A methionine sits on one helix of this target, a greasy side chain just ahead of a long, acid-rich stretch. The target is a nucleotidyltransferase domain-containing protein from Bacillaceae, or possibly one domain of it.

Target sequence: MYGLSQYSKGELTSIIMSHIDETLDDFDLDIKKIAIIGSRLYGNFHAESDLDIVIEYSGTEREDDVFHNLMEEPLYIDHIKVDFLPYWDLNGEGIGNRKHIVLFDDSYHYY

The starting design is a 78-residue minibinder: NKKKEEKFKKQQKKVMKLLKKLYKIAEKLKSPKLRQLMYLFFKYYFKFKRLRKKGKYKEAKKLIKLIEEKLKKILKAQ

Modelled complex:
């Protein structure tokens, strides 16, 4: 990943998922998928560009409430702001056909 | 049930602290195996949270205790 190559996928996952857990602990939602999207997957990022993270979730919590709570508790990784983009599962949007790296997928089977 | 939720939140903080320790050690040792274990335990941890939120408290309690026990053993072996 451009600009964060000193971090493994597992390291980024740990940092990001710990923050999501802490920030959304009181929300009644199920995390379905977490993925990296945006300019840092391409060669056109700026050094100060955000790290864009999609959160696909299910449940009854409104997207704007989830977004607001994540925005009020910002996460930085080596001075890079993490920009959280929550998507309610039933809206049918989220990652879509965009280039992405999956950090967590509730449906993934691990043996 | 408010009292059960408070107990679960205390257990969650303990487990998350252990997970952060595993991450730190996996970084220091540059161990791919410990990194894979960290990812696996996050999947188990989120399964626990789903069980808790669905009111399956016996299953949730069993899982979070198992996660804590296994994490402590892994960390102790380092």
């Amino acid at each position: 990943m451009y600009g964060l190559s000193q971090y493994s996928k597992g390291e980024l996952t740990s940092i990001i998922m710990s923050h999501i857990d802490e920030t959304l602990d009181d929300f009644d939602l199920d995390i379905k998928k977490i993925a990296i999207i945006g300019s840092r997957l391409y060669g056109n990022f700026h050094a100060e560009s955000d790290l864009d993270i999609v959160i696909e979730y299910s449940g009854t919590e409104r997207e704007d409430d989830v977004f607001h709570n994540l925005m009020e508790e910002p996460l930085y990784i080596d001075h890079i702001k993490v920009d959280f983009l929550p998507y309610w599962d039933l809206n049918g949007e989220g990652i879509g056909n965009r280039k992405h790296i999956v950090l967590f997928d509730d449906s993934y089977h691990y043996y | 049930n408010k009292k059960k939720e408070e107990k679960f939140k205390k257990q969650q903080k303990k487990v998350m602290k252990l997970l952060k320790k595993l991450y730190k050690i996996a970084e220091k040792l540059k161990s791919p195996k410990l990194r894979q274990l960290m990812y696996l335990f996050f999947k188990y941890y989120f399964k626990f949270k789903r069980l808790r939120k669905k009111g399956k408290y016996k299953e949730a309690k069993k899982l979070i205790k198992l996660i804590e026990e296994k994490l402590k053993k892994i960390l102790k072996a380092q």

Two binder helices meet that methionine, M17, along with the target's acidic stretch and its strand and loop from L103 to Y110. Nothing here is measured experimentally; structures and binding effects alike are computational predictions. Each design edits the best one so far, called the incumbent.

## Design 1: F42L

Can leucine stand in for phenylalanine on the binder's second helix? F42L is predicted to leave binding about the same, so the starting design stays. F42 rests against target S14 and M17. The leucine variant cannot be placed reliably, leaving it unclear whether the smaller hydrophobic side chain does the same job.

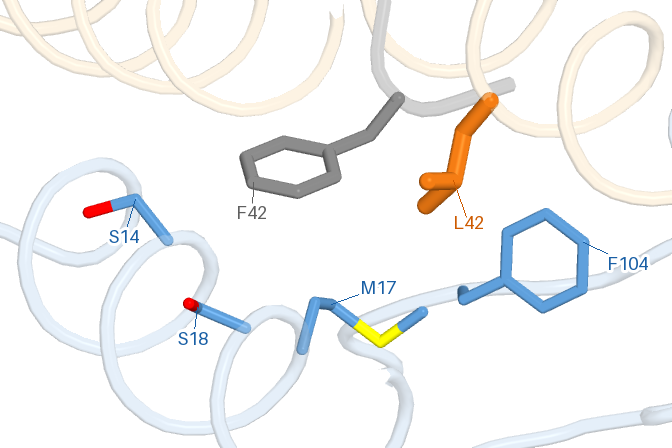
F42L, with the old side chain in gray, the new one in orange, and target S14, M17, S18 and F104 in blue. Each close-up shows one of several predicted models, with close polar atoms joined by dashes; some don't hold up in repeat predictions, and the text doesn't count them.

## Design 2: F46G

What if the phenylalanine one turn along loses its side chain? F46G is expected to enhance affinity and becomes the incumbent. F46 lies against target M17 and F104, whereas glycine makes no lasting contact, and the binder shifts.

On its first helix, K20 now meets target S14, Y23 meets M17, and K24 meets E11. In exchange, binder K9, L40 and K43 lose their respective contacts with target D26, Y110 and Y108. Removing the ring may let the helices settle into a better overall fit.

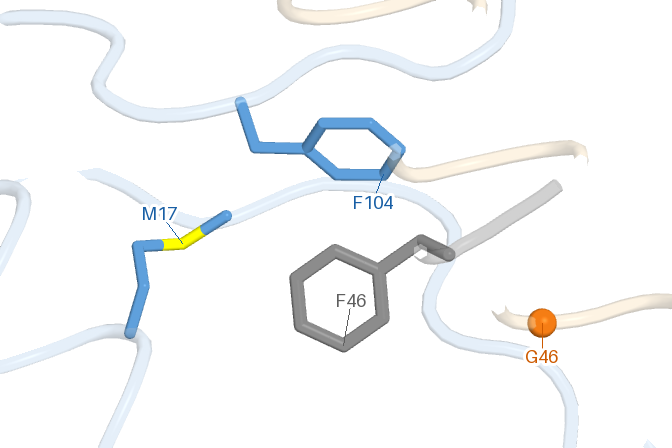
F46G beside target M17 and F104.

## Design 3: K53R

Are lysine and arginine interchangeable beside the acidic loop? K53R is predicted to impair binding. Binder K53 lies along target D26, F27 and D28 and hydrogen-bonds to the backbone of D25 and F27. Arginine bonds to the F27 and L29 backbone but nestles only against F27. Binder K33, R35 and K49 also lose contacts, suggesting a wider disturbance.

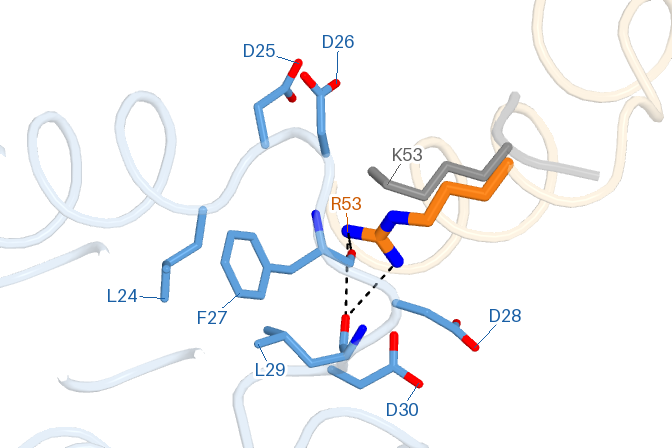
K53R along target residues L24 to D30.

## Design 4: P32K

How does lysine fare in place of the second helix's proline? P32K is expected to reduce affinity. Proline sits against target Y110, while lysine only grazes Y108, and binder Q36 loses its hydrogen bond to the Y110 backbone. The compact ring probably helps seat this target loop.

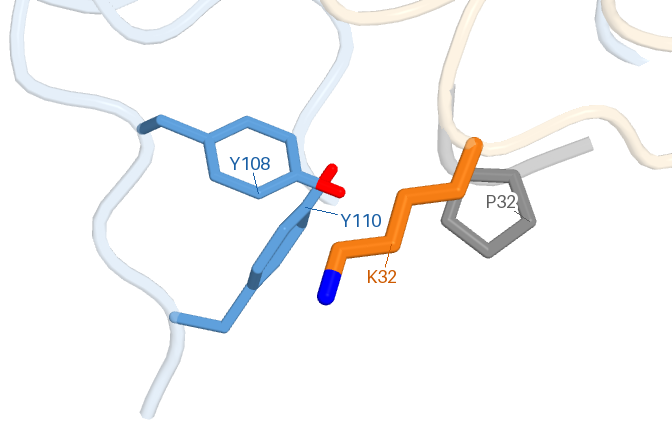
P32K near target Y108 and Y110.

## Design 5: R35W

What does tryptophan do one turn further on? R35W is predicted to diminish binding sharply. Binder R35 leans on target Y108 but lies close to the like charge of target K9. Tryptophan removes that repulsion, yet yields no dependable pose. Its bulk may be hard to accommodate.

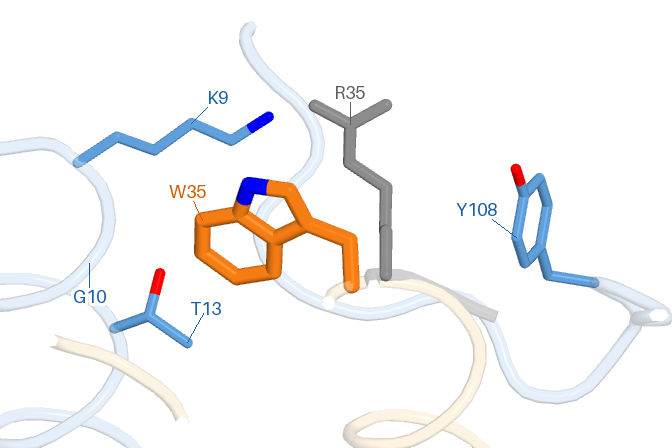
R35W with target K9, G10, T13 and Y108.

## Design 6: Q36N

Can the neighboring amide be one carbon shorter? A large reduction in affinity is expected from Q36N. Binder Q36 touches target Y108 and Y110 and hydrogen-bonds to H109 and the Y110 backbone. The variant's placement is uncertain, but asparagine plausibly falls short of these partners.

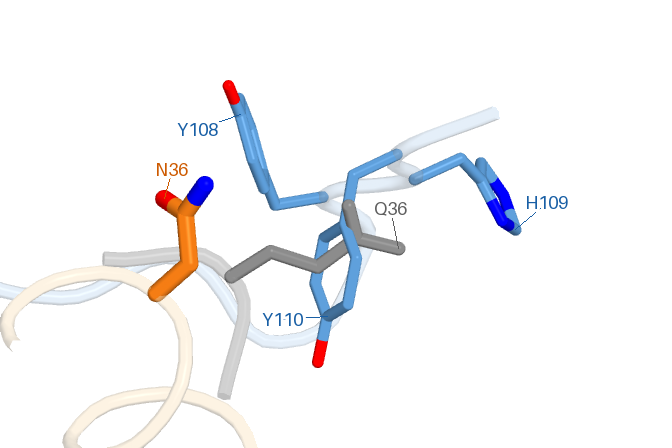
Q36N beside target Y108, H109 and Y110.

## Design 7: K49Y

How does tyrosine compare with lysine opposite the target's aspartates? K49Y is predicted to impair binding severely, with no reliable pose. Binder K49 forms salt bridges with target D21 and D25 and bonds to the D21 backbone. A neutral ring cannot replace that charge pairing, which likely contributes to the loss.

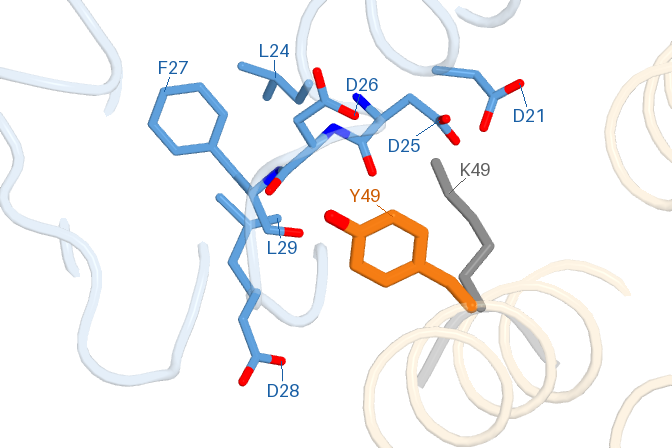
K49Y laid onto the incumbent's pose, near target D21 and L24 to L29.

## Design 8: Q12N

Does amide length matter on the first helix? Q12N is expected to reduce affinity greatly. Binder Q12 hydrogen-bonds to target D25. No trustworthy arrangement emerges with asparagine, so its shorter reach is only a possible cause.

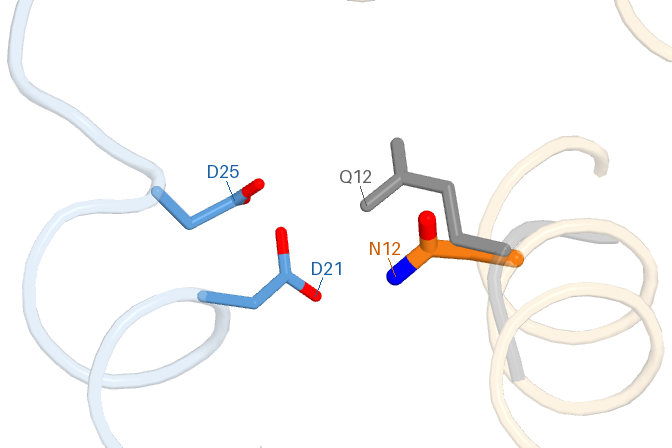
Q12N overlaid on the incumbent's pose, with target D21 and D25.

## Design 9: R35H

Would a smaller ring suit binder position 35? R35H is predicted to diminish binding steeply, and the complex is again poorly defined. Histidine is much smaller than tryptophan, so bulk alone seems insufficient as an explanation. Arginine's long, flexible reach to target Y108 may be what counts.

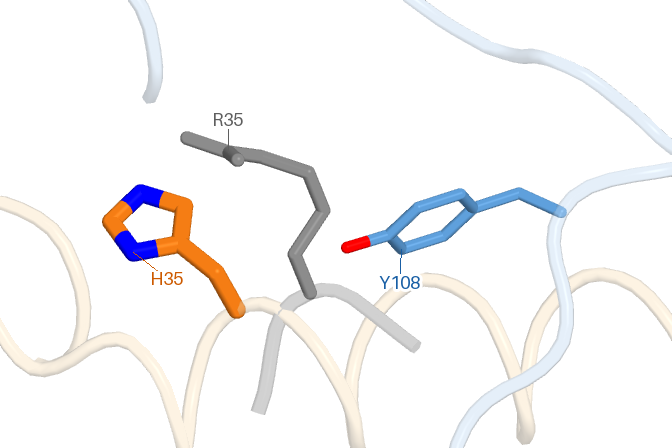
R35H next to target Y108.

## Design 10: K43R

What happens when the second helix's K43 becomes arginine? The prediction for K43R is badly impaired binding, without a settled pose. Lysine donates a hydrogen bond to the backbone of target D106. Since the charge is preserved, arginine's broader, flat tip may be the difficulty.

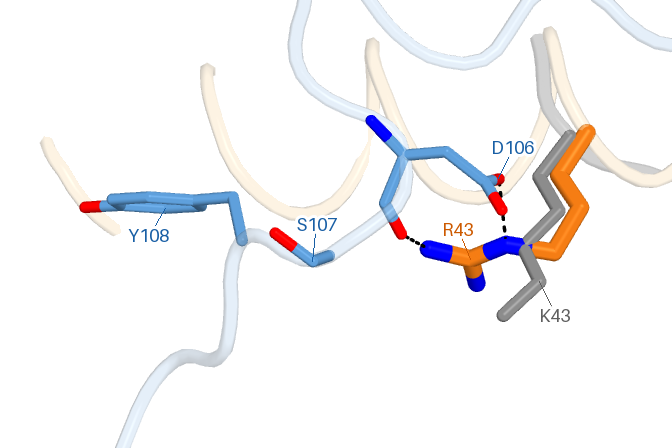
K43R by target D106, S107 and Y108.

## Design 11: R52Y

Can tyrosine take over from arginine at the acidic loop? R52Y is expected to reduce affinity substantially. Binder R52 holds target D25 through a salt bridge and a backbone hydrogen bond. The variant cannot be positioned with confidence, but as with K49Y, losing a positive charge here is a plausible cause.

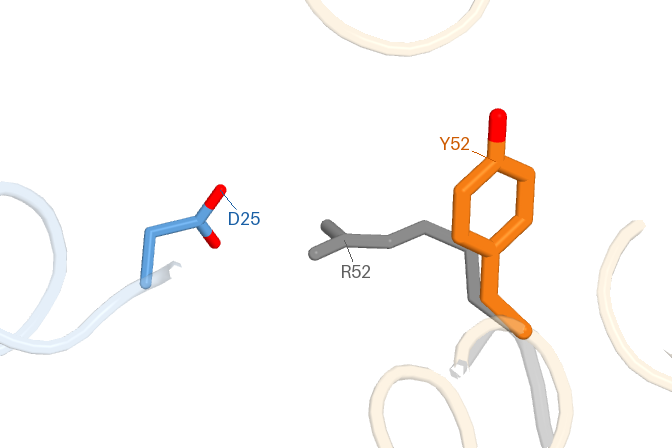
R52Y superimposed on the incumbent's pose, beside target D25.

## Design 12: R35Y

Could a binder tyrosine pair with target Y108? R35Y is predicted to impair binding heavily. Arginine's contact with Y108 gives way to an uncertain pose, with no evidence of ring stacking. Rigid aromatic side chains appear ill-suited to this position.

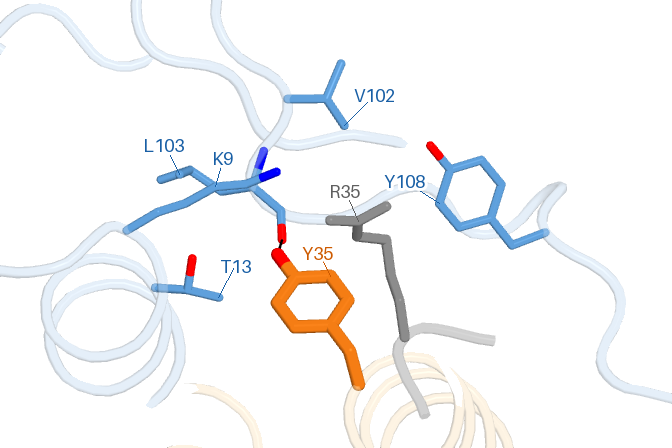
R35Y among target K9, T13, V102, L103 and Y108.

## Design 13: E27S

What comes of trimming a first-helix glutamate to serine? E27S is predicted to diminish binding. Binder E27 rests on target K9 and G10 and forms a salt bridge with that lysine. Serine offers a hydrogen bond to the G10 backbone, apparently too little to replace the longer side chain's contacts.

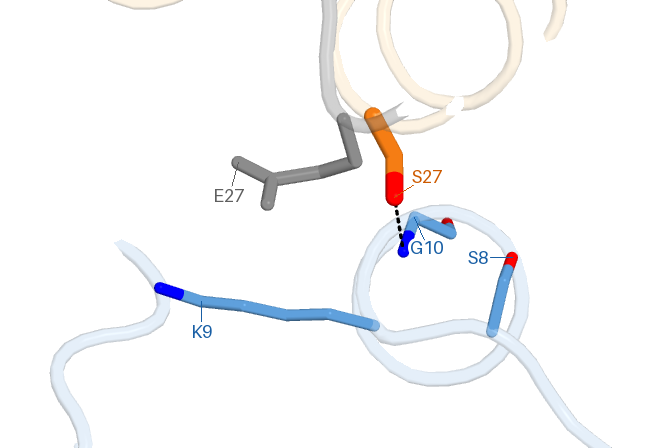
E27S near target S8, K9 and G10.

## Design 14: R35M

How about a flexible, neutral chain at binder position 35? R35M is expected to reduce affinity, though less than the rings do. Methionine avoids the repulsion from target K9 but keeps no steady hold on Y108 or any other target residue. Flexibility may soften the loss without replacing arginine's contact.

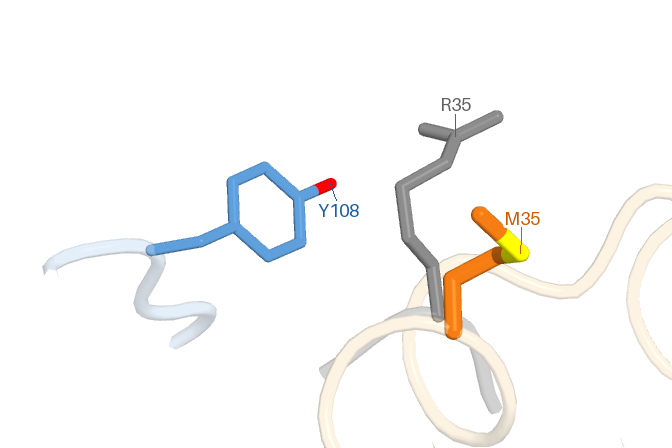
R35M beside target Y108.

## Design 15: Q12R

What if binder position 12 gains length and a positive charge? Q12R is predicted to boost binding strongly, and it joins F46G in the new incumbent. Glutamine's hydrogen bond to target D25 becomes a salt bridge. Together with Q12N, this suggests that the aspartate favors a long, oppositely charged partner.

Nearby, binder M16 gains contact with target E22. Binder K20 trades its S14 contact and S18 hydrogen bond for packing against S18 and a salt bridge with E22, while binder Y23 leaves target T13.

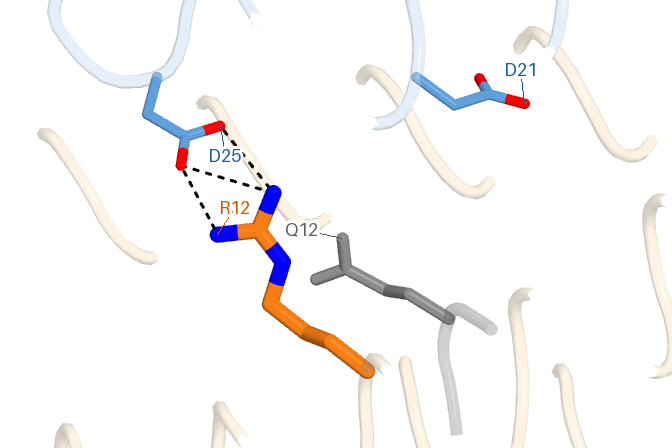
Q12R with target D21 and D25.

## Design 16: E27D

Can binder position 27 be shortened if it keeps its charge? E27D is expected to reduce affinity sharply and gives no dependable pose. In this incumbent, E27 simply touches target G10. Length may matter, as with serine, but that modest contact does not explain so large a drop.

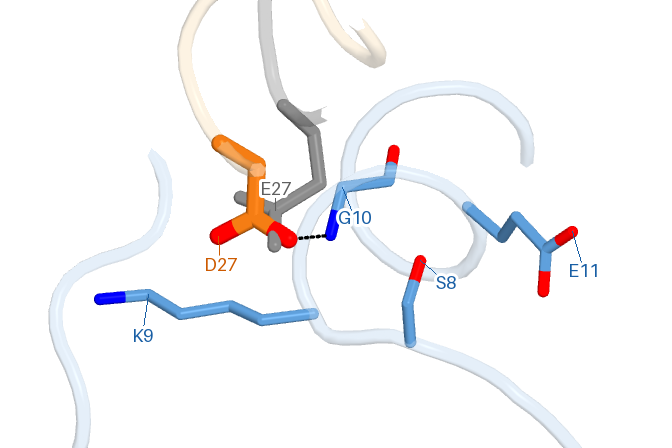
E27D alongside target S8, K9, G10 and E11.

## Design 17: K43Q

Is a neutral hydrogen-bond donor enough at binder position 43? K43Q is predicted to impair binding greatly, leaving the placement unresolved. K43 now lies against target F104 and engages D106 through both a backbone hydrogen bond and a salt bridge. Given the arginine result, lysine's shape and charge both seem to matter.

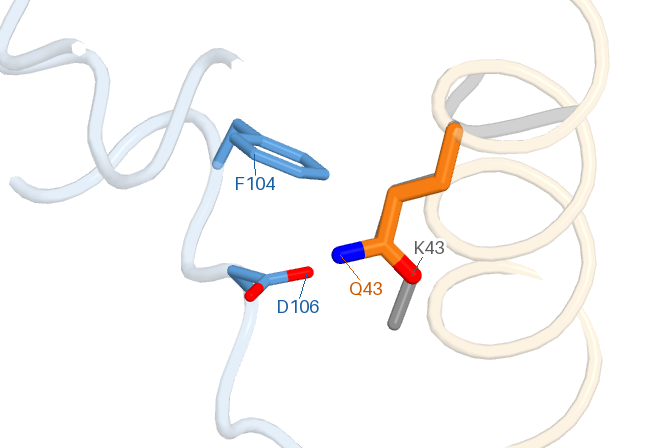
K43Q laid over the incumbent's pose, with target F104 and D106.

## Design 18: Y39M

Can methionine replace the tyrosine facing the target's strand? Greatly diminished binding is predicted for Y39M, with no reliable pose. Binder Y39 fits against target L103, F104, D105 and Y108 and hydrogen-bonds to the L103 backbone. Methionine lacks both the ring and the hydroxyl, and either loss could be responsible.

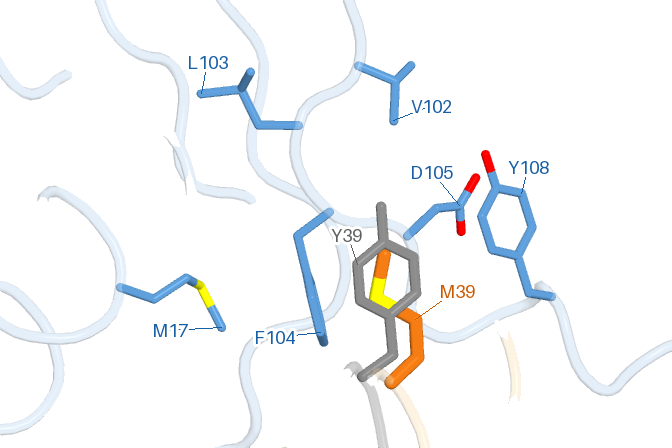
Y39M amid target M17, V102 to D105, and Y108.

## What this target wants

The best design carries F46G and Q12R, has a confidently modelled interface, and is predicted to bind far better than the start.

Final sequence: NKKKEEKFKKQRKKVMKLLKKLYKIAEKLKSPKLRQLMYLFFKYYGKFKRLRKKGKYKEAKKLIKLIEEKLKKILKAQ

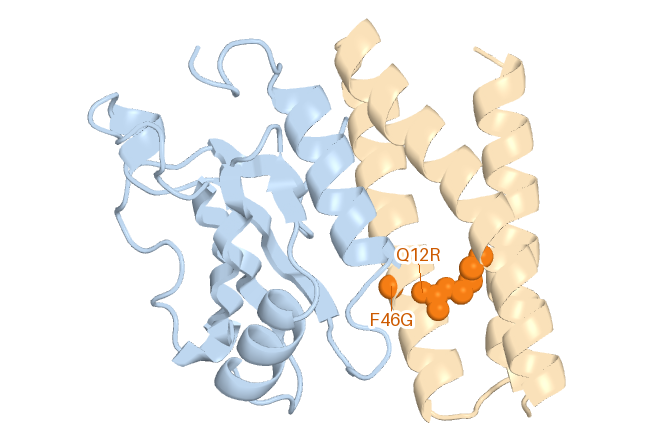
The final complex, with the target in pale blue, the binder in pale orange, and the Q12R and F46G edits as orange spheres.

The predictions favor a hydrophobic center around target M17 and F104, built from binder Y23, M38, Y39 and F42. Position 39 prefers tyrosine, which both packs and hydrogen-bonds, while position 46 does better with glycine than phenylalanine. F42 ends up touching target M17, I20, D21, I31, I34 and F104, so its early tolerance of leucine may no longer hold.

Along the target's acidic stretch, the predictions favor long, positive binder side chains: arginine at 12 and 52, and lysine at 49 and 53, several of which bond to the target's backbone. Opposite the target's D106 to Y110 loop, they favor binder P32, R35, Q36 and K43, and near target G10, a full-length glutamate at 27.

The changes to avoid are rings at binder positions 35, 49 and 52, and shorter side chains at 12, 27 and 36. Matching charge is not always enough, since even replacing lysine with arginine at 43 or 53 is expected to reduce affinity.